# Shaping a minibinder against an SRPBCC family protein

A proline in a loop, flanked by an alanine and a leucine, is the landmark of this site on an SRPBCC family protein from Alphaproteobacteria. The site also takes in a helical surface rich in leucine and glycine, with several aspartates around it. The binder is a helical miniprotein of 66 residues.

Target sequence: MPSVEFNDVIDSDADHAWNVLKKFGEISKWHSDIAESRIDNELPDGMVGCVRKLILGDGGIIVERLLATDDVRRSLTYRFEEAPLPLDNYTLTVAVTPLTRERGSFIRWSATFDLREPDPEGKYEKLMQGLIIGGSDSLQAYLRQSR

Starting binder: SAEEENAELEREFKAEEERKVAEIIEENKETSSPREIEEKVFVPRLENLFALRAELRARAAARAAQ

Here is the predicted structure of the unmutated complex.
């Protein structure tokens, strides 16, 4: 089972970053690759089981279901319901933790998925990691503007 | 300026992406469904985006070192 992980230090306090991340349907407000986003199954935003539809800037539609959210740990988990990728069971967790003795936060992104076809060169691990890094960089840029 | 150089690079990468996407569509329009074609163009678009980001990052690092 392929897995990817990306860890970073971001220049924002953890509660501010979490308040942005936890608004599941509002990801297009901060993610530079996403042109439109909304909750698409008539559940309240942030309720476990709510589904967001994402329209990427150059096309492509990704549909994601919220599996878990934890305000204490500042963590959420979601999976792909639909994506134009030859992957199954893509599941991602993001968490934000305060740094102990300085301003800023630690952010951890981790994901697992199954491949429909062999991928001996790790192409899809690299692609998913690239999407995660791009999203994390977009979040940091947004948080710096909104401080 | 760095902004003008970055914008030109972005235009060059976008033009190459459009050319690659047009080739994929043309090669597959007779044998693949629209959904299958969408899957075939999505990955190259991501690869192009990441290549652009890597090049922009490398240029920014080179400028900072100068």
């Amino acid at each position: 089972m392929p897995s990817v992980e990306f860890n970073d230090v971001i220049d924002s306090d953890a509660d501010h970053a979490w308040n942005v991340l936890k608004k599941f349907g509002e990801i297009s407000k901060w993610h530079s690759d996403i042109a439109e986003s909304r909750i698409d199954n008539e559940l309240p935003d942030g309720m476990v089981g709510c589904v967001r539809k994402l329209i990427l800037g150059d096309g492509g539609i990704i549909v994601e279901r919220l599996l878990a959210t934890d305000d204490v740990r500042r963590s959420l988990t979601y999976r792909f319901e639909e994506a134009p990728l030859p992957l199954d069971n893509y599941t991602l967790t993001v968490a934000v933790t305060p740094l102990t003795r300085e301003r800023g936060s630690f952010i951890r992104w981790s994901a697992t998925f199954d491949l429909r076809e062999p991928d001996p060169e790790g192409k899809y691990e690299k692609l998913m990691q690239g999407l995660i890094i791009g999203g994390s960089d977009s979040l940091q840029a947004y948080l710096r503007q909104s401080r | 300026s760095a902004e003008e150089e970055n914008a030109e690079l972005e235009r060059e990468f976008k033009a190459e992406e459009e050319r690659k996407v047009a080739e994929i569509i043309e090669e597959n329009k007779e044998t693949s469904s629209p959904r299958e074609i969408e899957e075939k163009v999505f990955v190259p678009r991501l690869e192009n985006l990441f290549a652009l980001r890597a090049e922009l990052r490398a240029r920014a690092a080179a400028r900072a070192a100068q």

All structures and outcomes here come from computational prediction, not measurement, and real binding may differ.

The starting design docks mainly through its second helix. Binder Glu39 rests on the landmark proline, target Pro84, and binder Phe42, Val43, Leu46 and Phe50 form a hydrophobic face with charged residues along its edges. Each mutant is made from the current lead, the best design so far, and compared with it. Substitutions always refer to the binder.

## 1. E39D/L46K

Predicted affinity following E39D/L46K turns out much lower. In the lead, binder Glu39 lies against target Pro84, and binder Leu46 against target Leu131. The mutant has no reliable docking position, so its contacts cannot be read. Aspartate shortens the reach to the loop, while lysine brings a charge to a hydrophobic contact; either could be costly.

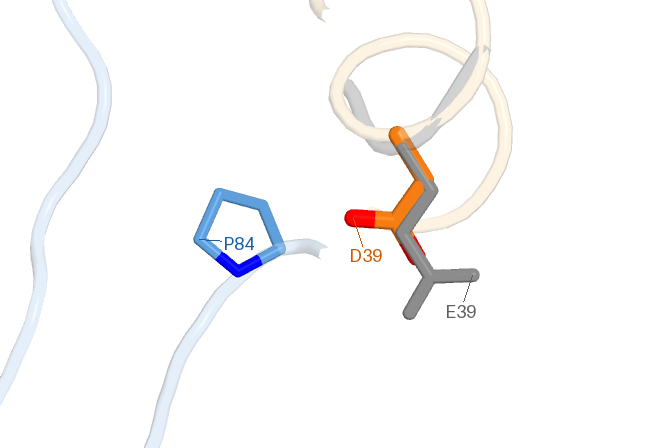
E39D near target Pro84, with the mutant laid onto the earlier pose, the old side chain gray, the new one orange and target residues blue. These views use one predicted model apiece and draw its polar contacts as dashes; the text follows the consensus of the predictions, so the two can differ.

## 2. E47D/R53A

Modeling E47D/R53A suggests far poorer binding, with no dependable pose. The lead has salt bridges from binder Glu47 to target Lys123 and from binder Arg53 to target Asp33. Aspartate keeps the charge but may fall short of its partner, and alanine cannot form a salt bridge at all.

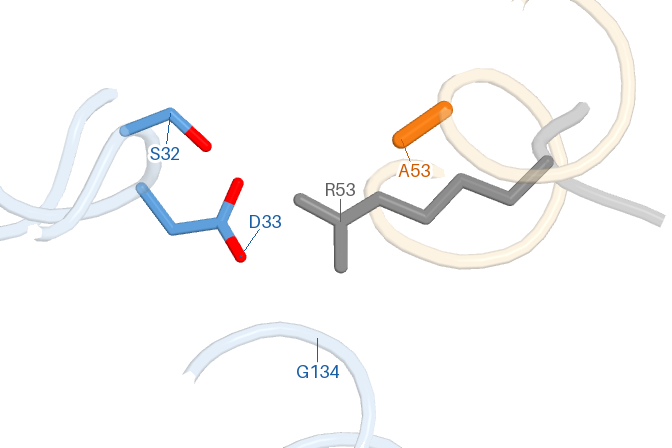
R53A beside target Ser32, Asp33 and Gly134.

## 3. E39R/F42S

With E39R/F42S on the binder, computed affinity drops sharply and the docking becomes uncertain. Binder Phe42 covers target Leu56, Gly60, Pro84 and Leu85 in the lead, a patch that a small, polar serine would leave largely bare. Arginine also reverses the charge at binder position 39, beside target Pro84, so the loss cannot be assigned to serine alone.

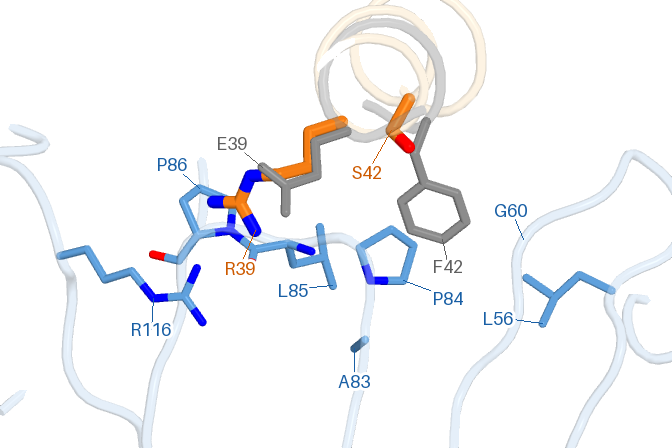
F42S and E39R laid onto the earlier pose, with target Leu56, Pro84, Leu85 and Arg116 among the residues drawn.

## 4. E38L/R45Y

The modeled complex suggests that E38L/R45Y loosens binding. Binder Glu38 only grazes target Gly60 and Ile61, and its leucine replacement makes similarly faint contact with target Pro84. Binder Arg45 lies against target Asp58 and hydrogen-bonds to its backbone. Tyrosine keeps the packing but loses the hydrogen bond, and removing a positive charge beside an aspartate plausibly adds to the cost.

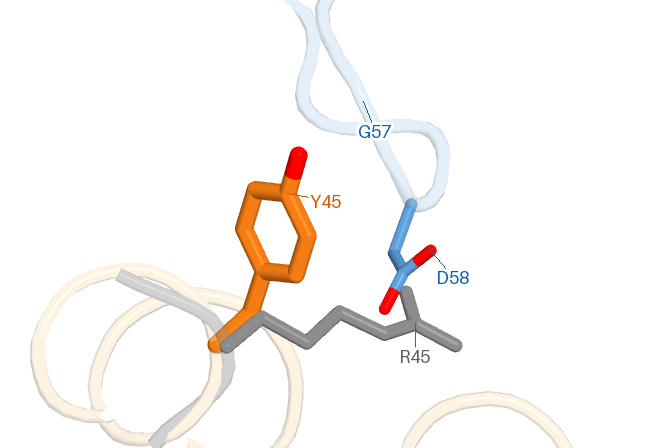
R45Y next to target Gly57 and Asp58.

## 5. E38R/R53N

Expected affinity after E38R/R53N is much lower, and the mutant cannot be placed with confidence. Asparagine is short and neutral, so it cannot reproduce the salt bridge from binder Arg53 to target Asp33. The charge reversal at binder position 38, on the fringe near target Gly60 and Ile61, may also contribute.

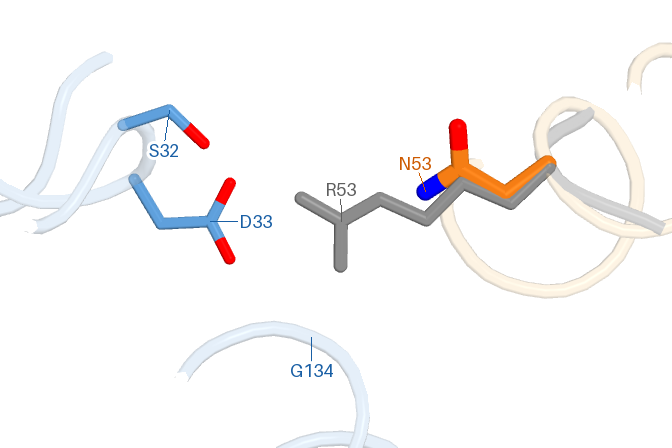
R53N laid onto the earlier pose, near target Ser32, Asp33 and Gly134.

## 6. E17H/F42L

The prediction for E17H/F42L points to far weaker binding, again without a trustworthy pose. Histidine removes the negative charge of binder Glu17, in the first helix, from the vicinity of target Asp58, which should ease repulsion. Leucine keeps binder position 42 hydrophobic, but its short, branched shape may fit poorly against target Pro84 and Leu85.

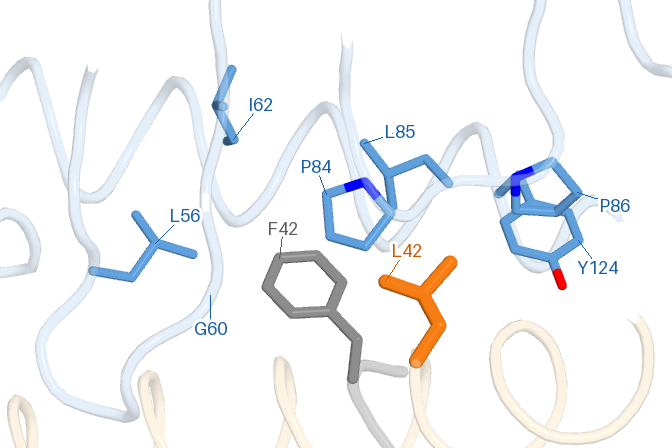
F42L among target residues including Leu56, Gly60, Pro84 and Leu85.

## 7. F42M/R53K

With F42M/R53K, predicted affinity rises, and this mutant becomes the current lead. Binder Met42 keeps the contacts with target Pro84 and Leu85 while giving up Leu56 and Gly60. Binder Lys53 preserves the salt bridge to target Asp33.

Elsewhere, binder Glu39 gains target Pro86 and binder Val43 gains target Tyr124. Binder Arg45 loses its hydrogen bond to the target Asp58 backbone, and binder Glu47 its salt bridge to target Lys123. Flexible, unbranched methionine may let the helix settle differently against the loop, though the two substitutions cannot be separated.

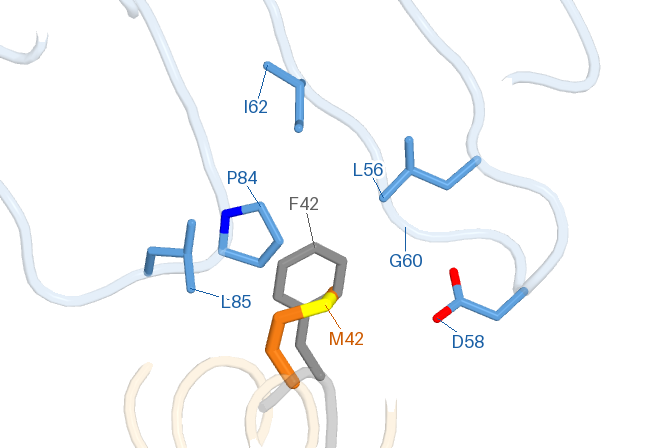
F42M with nearby target residues including Leu56, Gly60, Pro84 and Leu85.

## 8. E38Y/E47A

Modeling indicates that E38Y/E47A greatly loosens binding and leaves the pose unresolved. In the current lead, binder Glu38 rests on target Pro84, while binder Glu47 just brushes target Leu127. Tyrosine adds bulk beside the loop, and alanine trims the other side chain to a methyl group. Both remove a negative charge, but such modest contacts do not explain so large a loss.

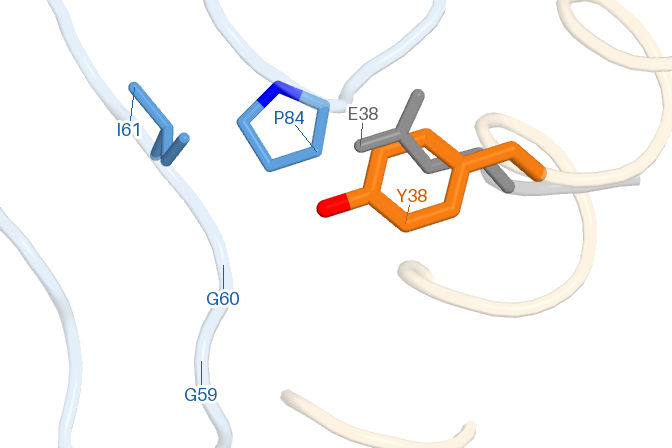
E38Y near target Gly59, Gly60, Ile61 and Pro84.

## 9. R45K/R57K

Computed affinity following R45K/R57K turns out higher, so both lysines carry forward in a new lead. Binder Lys45, like the arginine before it, only skims target Asp58. Binder Arg57 has a salt bridge to target Asp137, whereas Lys57 holds no persistent contact in this model. An unfavorable approach between binder Arg35 and target Arg116 disappears. That relief may help, but the contacts at the substituted positions do not account for the gain.

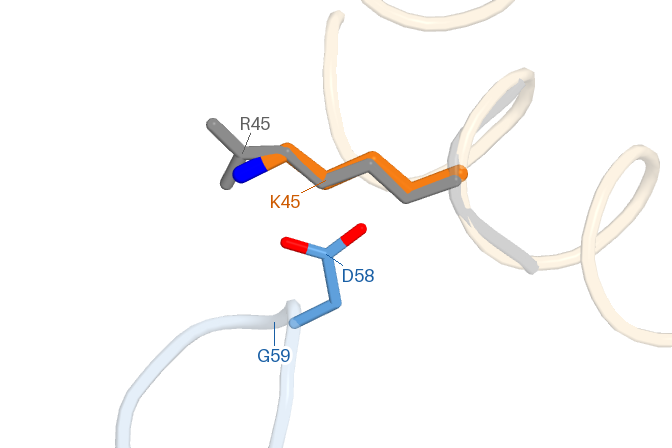
R45K beside target Asp58 and Gly59.

## 10. E17A/M42Y

Modeling E17A/M42Y suggests much poorer binding. Binder position 17 has no lasting target contact before or after. Binder Tyr42 keeps target Pro84 and Leu85 and adds Leu56, and binder Glu47 regains its salt bridge to target Lys123. However, binder Val43 loses target Tyr124, and binder Arg35 again approaches the like charge of target Arg116. The rigid ring may shift the helix, a reminder that added contacts need not improve the overall fit.

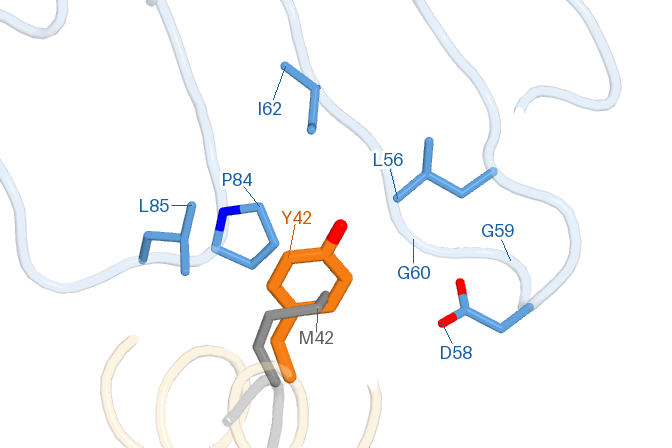
M42Y among target residues including Leu56, Asp58, Pro84 and Leu85.

## 11. R35K/M42F

With R35K/M42F on the binder, expected affinity decreases. Binder Arg35 hydrogen-bonds to the backbone of target Ala83, and lysine keeps no regular contact in its place. Binder Phe42 adds target Leu56 to Pro84 and Leu85, but binder Val43 loses target Tyr124, just as with tyrosine. The repetition suggests that a ring at position 42 works against that neighboring contact, although the lost hydrogen bond could matter as much.

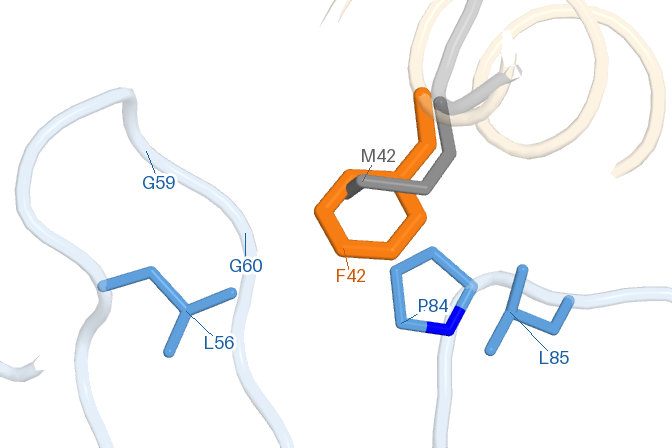
M42F with target Leu56, Gly59, Gly60, Pro84 and Leu85.

## 12. E38F/F50L

The modeled complex suggests that E38F/F50L weakens binding greatly, and the binder adopts a different pose. Where binder Glu38 touches target Pro84, Phe38 spreads over Leu56, Pro84, Leu85 and Leu131. Binder Phe50 lies on target Leu127, Gly130 and Leu131 in the lead, but Leu50 has no stable contact. The new ring may compete for the hydrophobic patch and draw the helix out of register.

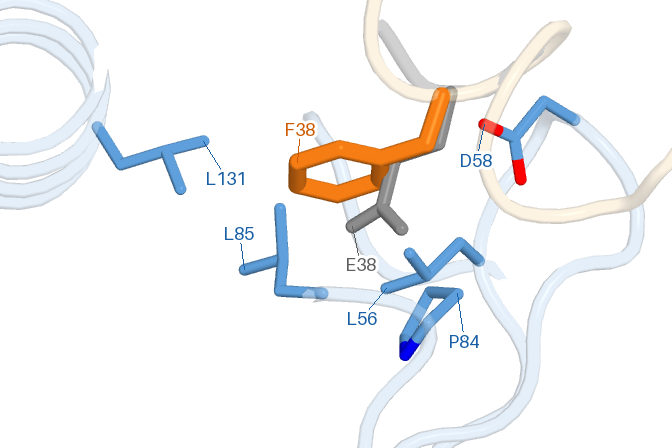
E38F, with the old binder laid onto the new pose, near target Leu56, Asp58, Pro84, Leu85 and Leu131.

## 13. K14L/V43N

Predicted affinity following K14L/V43N falls steeply, and no convincing pose emerges. Binder Lys14, in the first helix, has no consistent target contact in the lead, whereas binder Val43 nestles against target Tyr124 and Leu127. Asparagine is the likelier cause, since burying its polar amide there would cost hydrogen bonds to water.

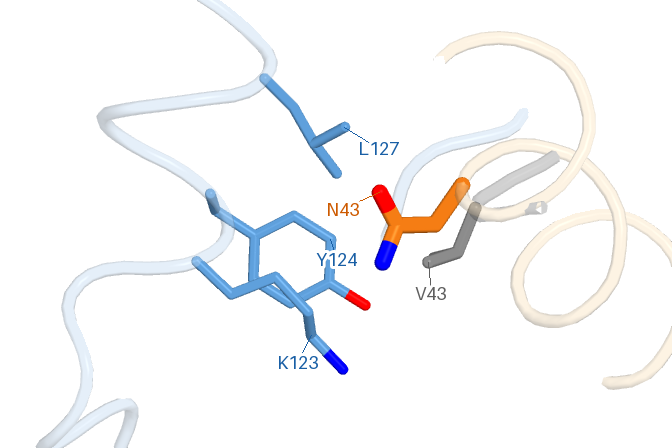
V43N laid onto the earlier pose, beside target Lys123, Tyr124 and Leu127.

## 14. M42L/L46I

The prediction for M42L/L46I is far poorer binding, with uncertain docking. Binder Met42 meets target Pro84 and Leu85 in the lead, and binder Leu46 meets target Leu131. Both replacements are hydrophobic, but leucine branches where methionine does not, and isoleucine branches right beside the backbone. Shape therefore seems to matter here, consistent with the earlier Leu42 mutant.

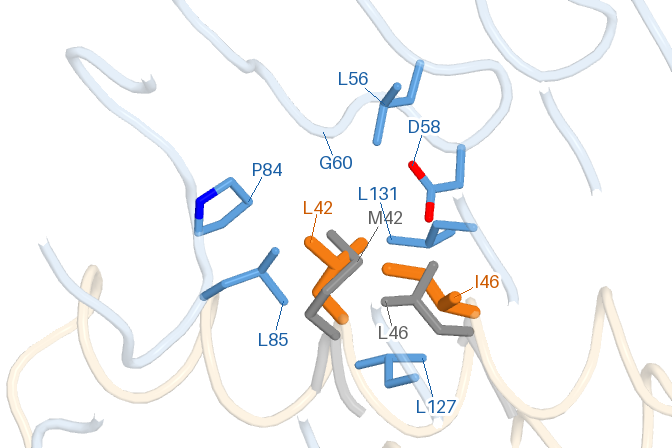
L46I and M42L with target residues including Pro84, Leu85, Leu127 and Leu131.

## 15. K14H/E38I

With K14H/E38I, computed affinity drops a long way and the placement is unreliable. Binder Lys14 has no lasting target contact to lose, while binder Glu38 lies on target Pro84. Isoleucine puts a branched, nonpolar group at this edge of the interface, which may suit it less than a flexible, water-friendly glutamate.

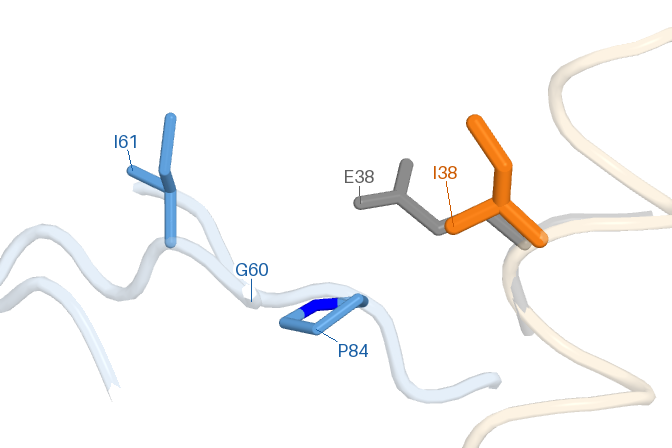
E38I near target Gly60, Ile61 and Pro84.

## 16. E38I/E47D

Modeling indicates that E38I/E47D also loosens binding greatly, with no clear pose. Isoleucine again replaces binder Glu38 beside target Pro84, and aspartate shortens binder Glu47, which lightly touches target Lys123 and Leu127. Each substitution has already appeared in a much weaker mutant, so neither can be singled out.

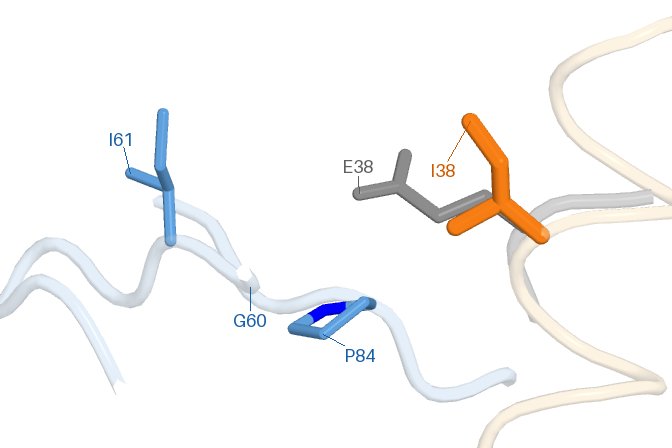
E38I with target Gly60, Ile61 and Pro84.

## 17. R35P/E47V

Expected affinity after R35P/E47V is much lower, and the docking is unresolved. Proline cannot supply the hydrogen bond from binder Arg35 to the target Ala83 backbone, and it constrains the start of the second helix. Valine removes the charge and reach of binder Glu47 near target Lys123 and Leu127, and is less suited to a helix.

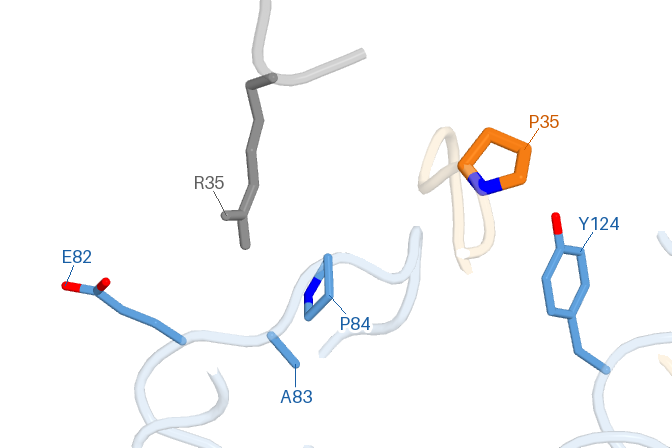
R35P laid onto the earlier pose, near target Glu82, Ala83, Pro84 and Tyr124.

## 18. P44F/F50V

Modeling P44F/F50V suggests better binding, and the mutant becomes the lead. Binder Val50 keeps target Gly130 and Leu131 but releases Leu127, which binder Glu47 now lies against. Binder Val43 trades target Leu127 for Pro86, and binder Leu46 gains target Leu85.

Binder position 44 has no sustained target contact with either residue. Replacing proline restores a backbone hydrogen-bond donor and may regularize the helix, while compact valine may let it sit closer. Either or both could underlie the gain.

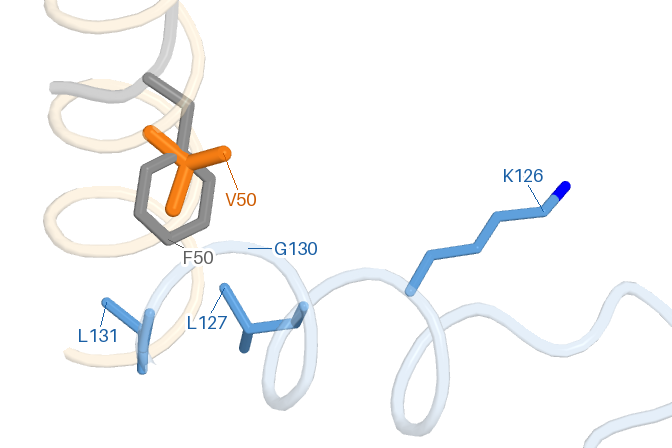
F50V beside target Lys126, Leu127, Gly130 and Leu131.

## The overall best design

The best design is mutant 18, carrying F42M/P44F/R45K/F50V/R53K/R57K. It is predicted to bind far better than the start, with a confidently modeled interface.

Final binder: SAEEENAELEREFKAEEERKVAEIIEENKETSSPREIEEKVMVFKLENLVALKAELKARAAARAAQ

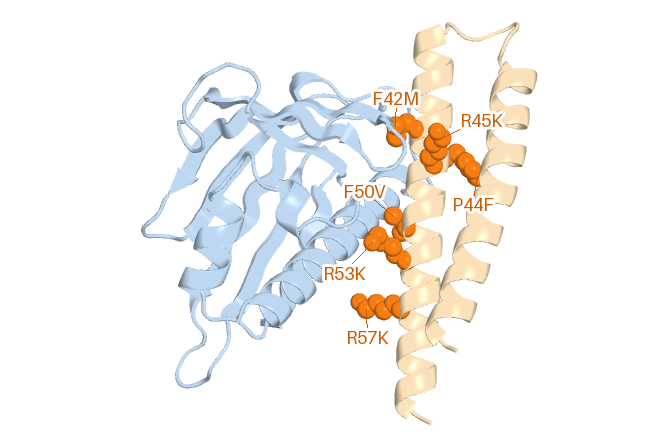
The whole final complex, with the target pale blue, the binder pale orange and side chains that differ from the start as orange spheres.

## What the target wants from a binder

The predictions favor one helix with a carefully shaped hydrophobic face. Flexible Met42 lies on target Pro84 and Leu85, Val43 on target Pro86 and Tyr124, Leu46 on target Leu85 and Leu131, and small Val50 on target Gly130 and Leu131. Behind that face, the best design has phenylalanine instead of proline at binder position 44.

Around the edges, the predictions favor long, charged side chains. In the final model, binder Lys14 and Lys45 pair with target Asp58, Lys53 with target Asp33, and Lys57 with target Asp137, although the bridges from 14, 45 and 57 come and go between models. Binder Arg35 pairs with target Glu82 and hydrogen-bonds to the Ala83 backbone. Binder Glu39 lies along the proline loop and pairs with target Arg116, while binder Glu38 and Glu47 rest on target Pro84 and Leu127 respectively.

The predictions disfavor polar residues on the hydrophobic face, leucine or a ring in place of binder Met42, isoleucine at 46, loss of the positive charge at 53, and replacement of Arg35 or the glutamates at 38, 39 and 47. Every substitution is tested with a partner, so these preferences are inferences, firmest where different pairings agree.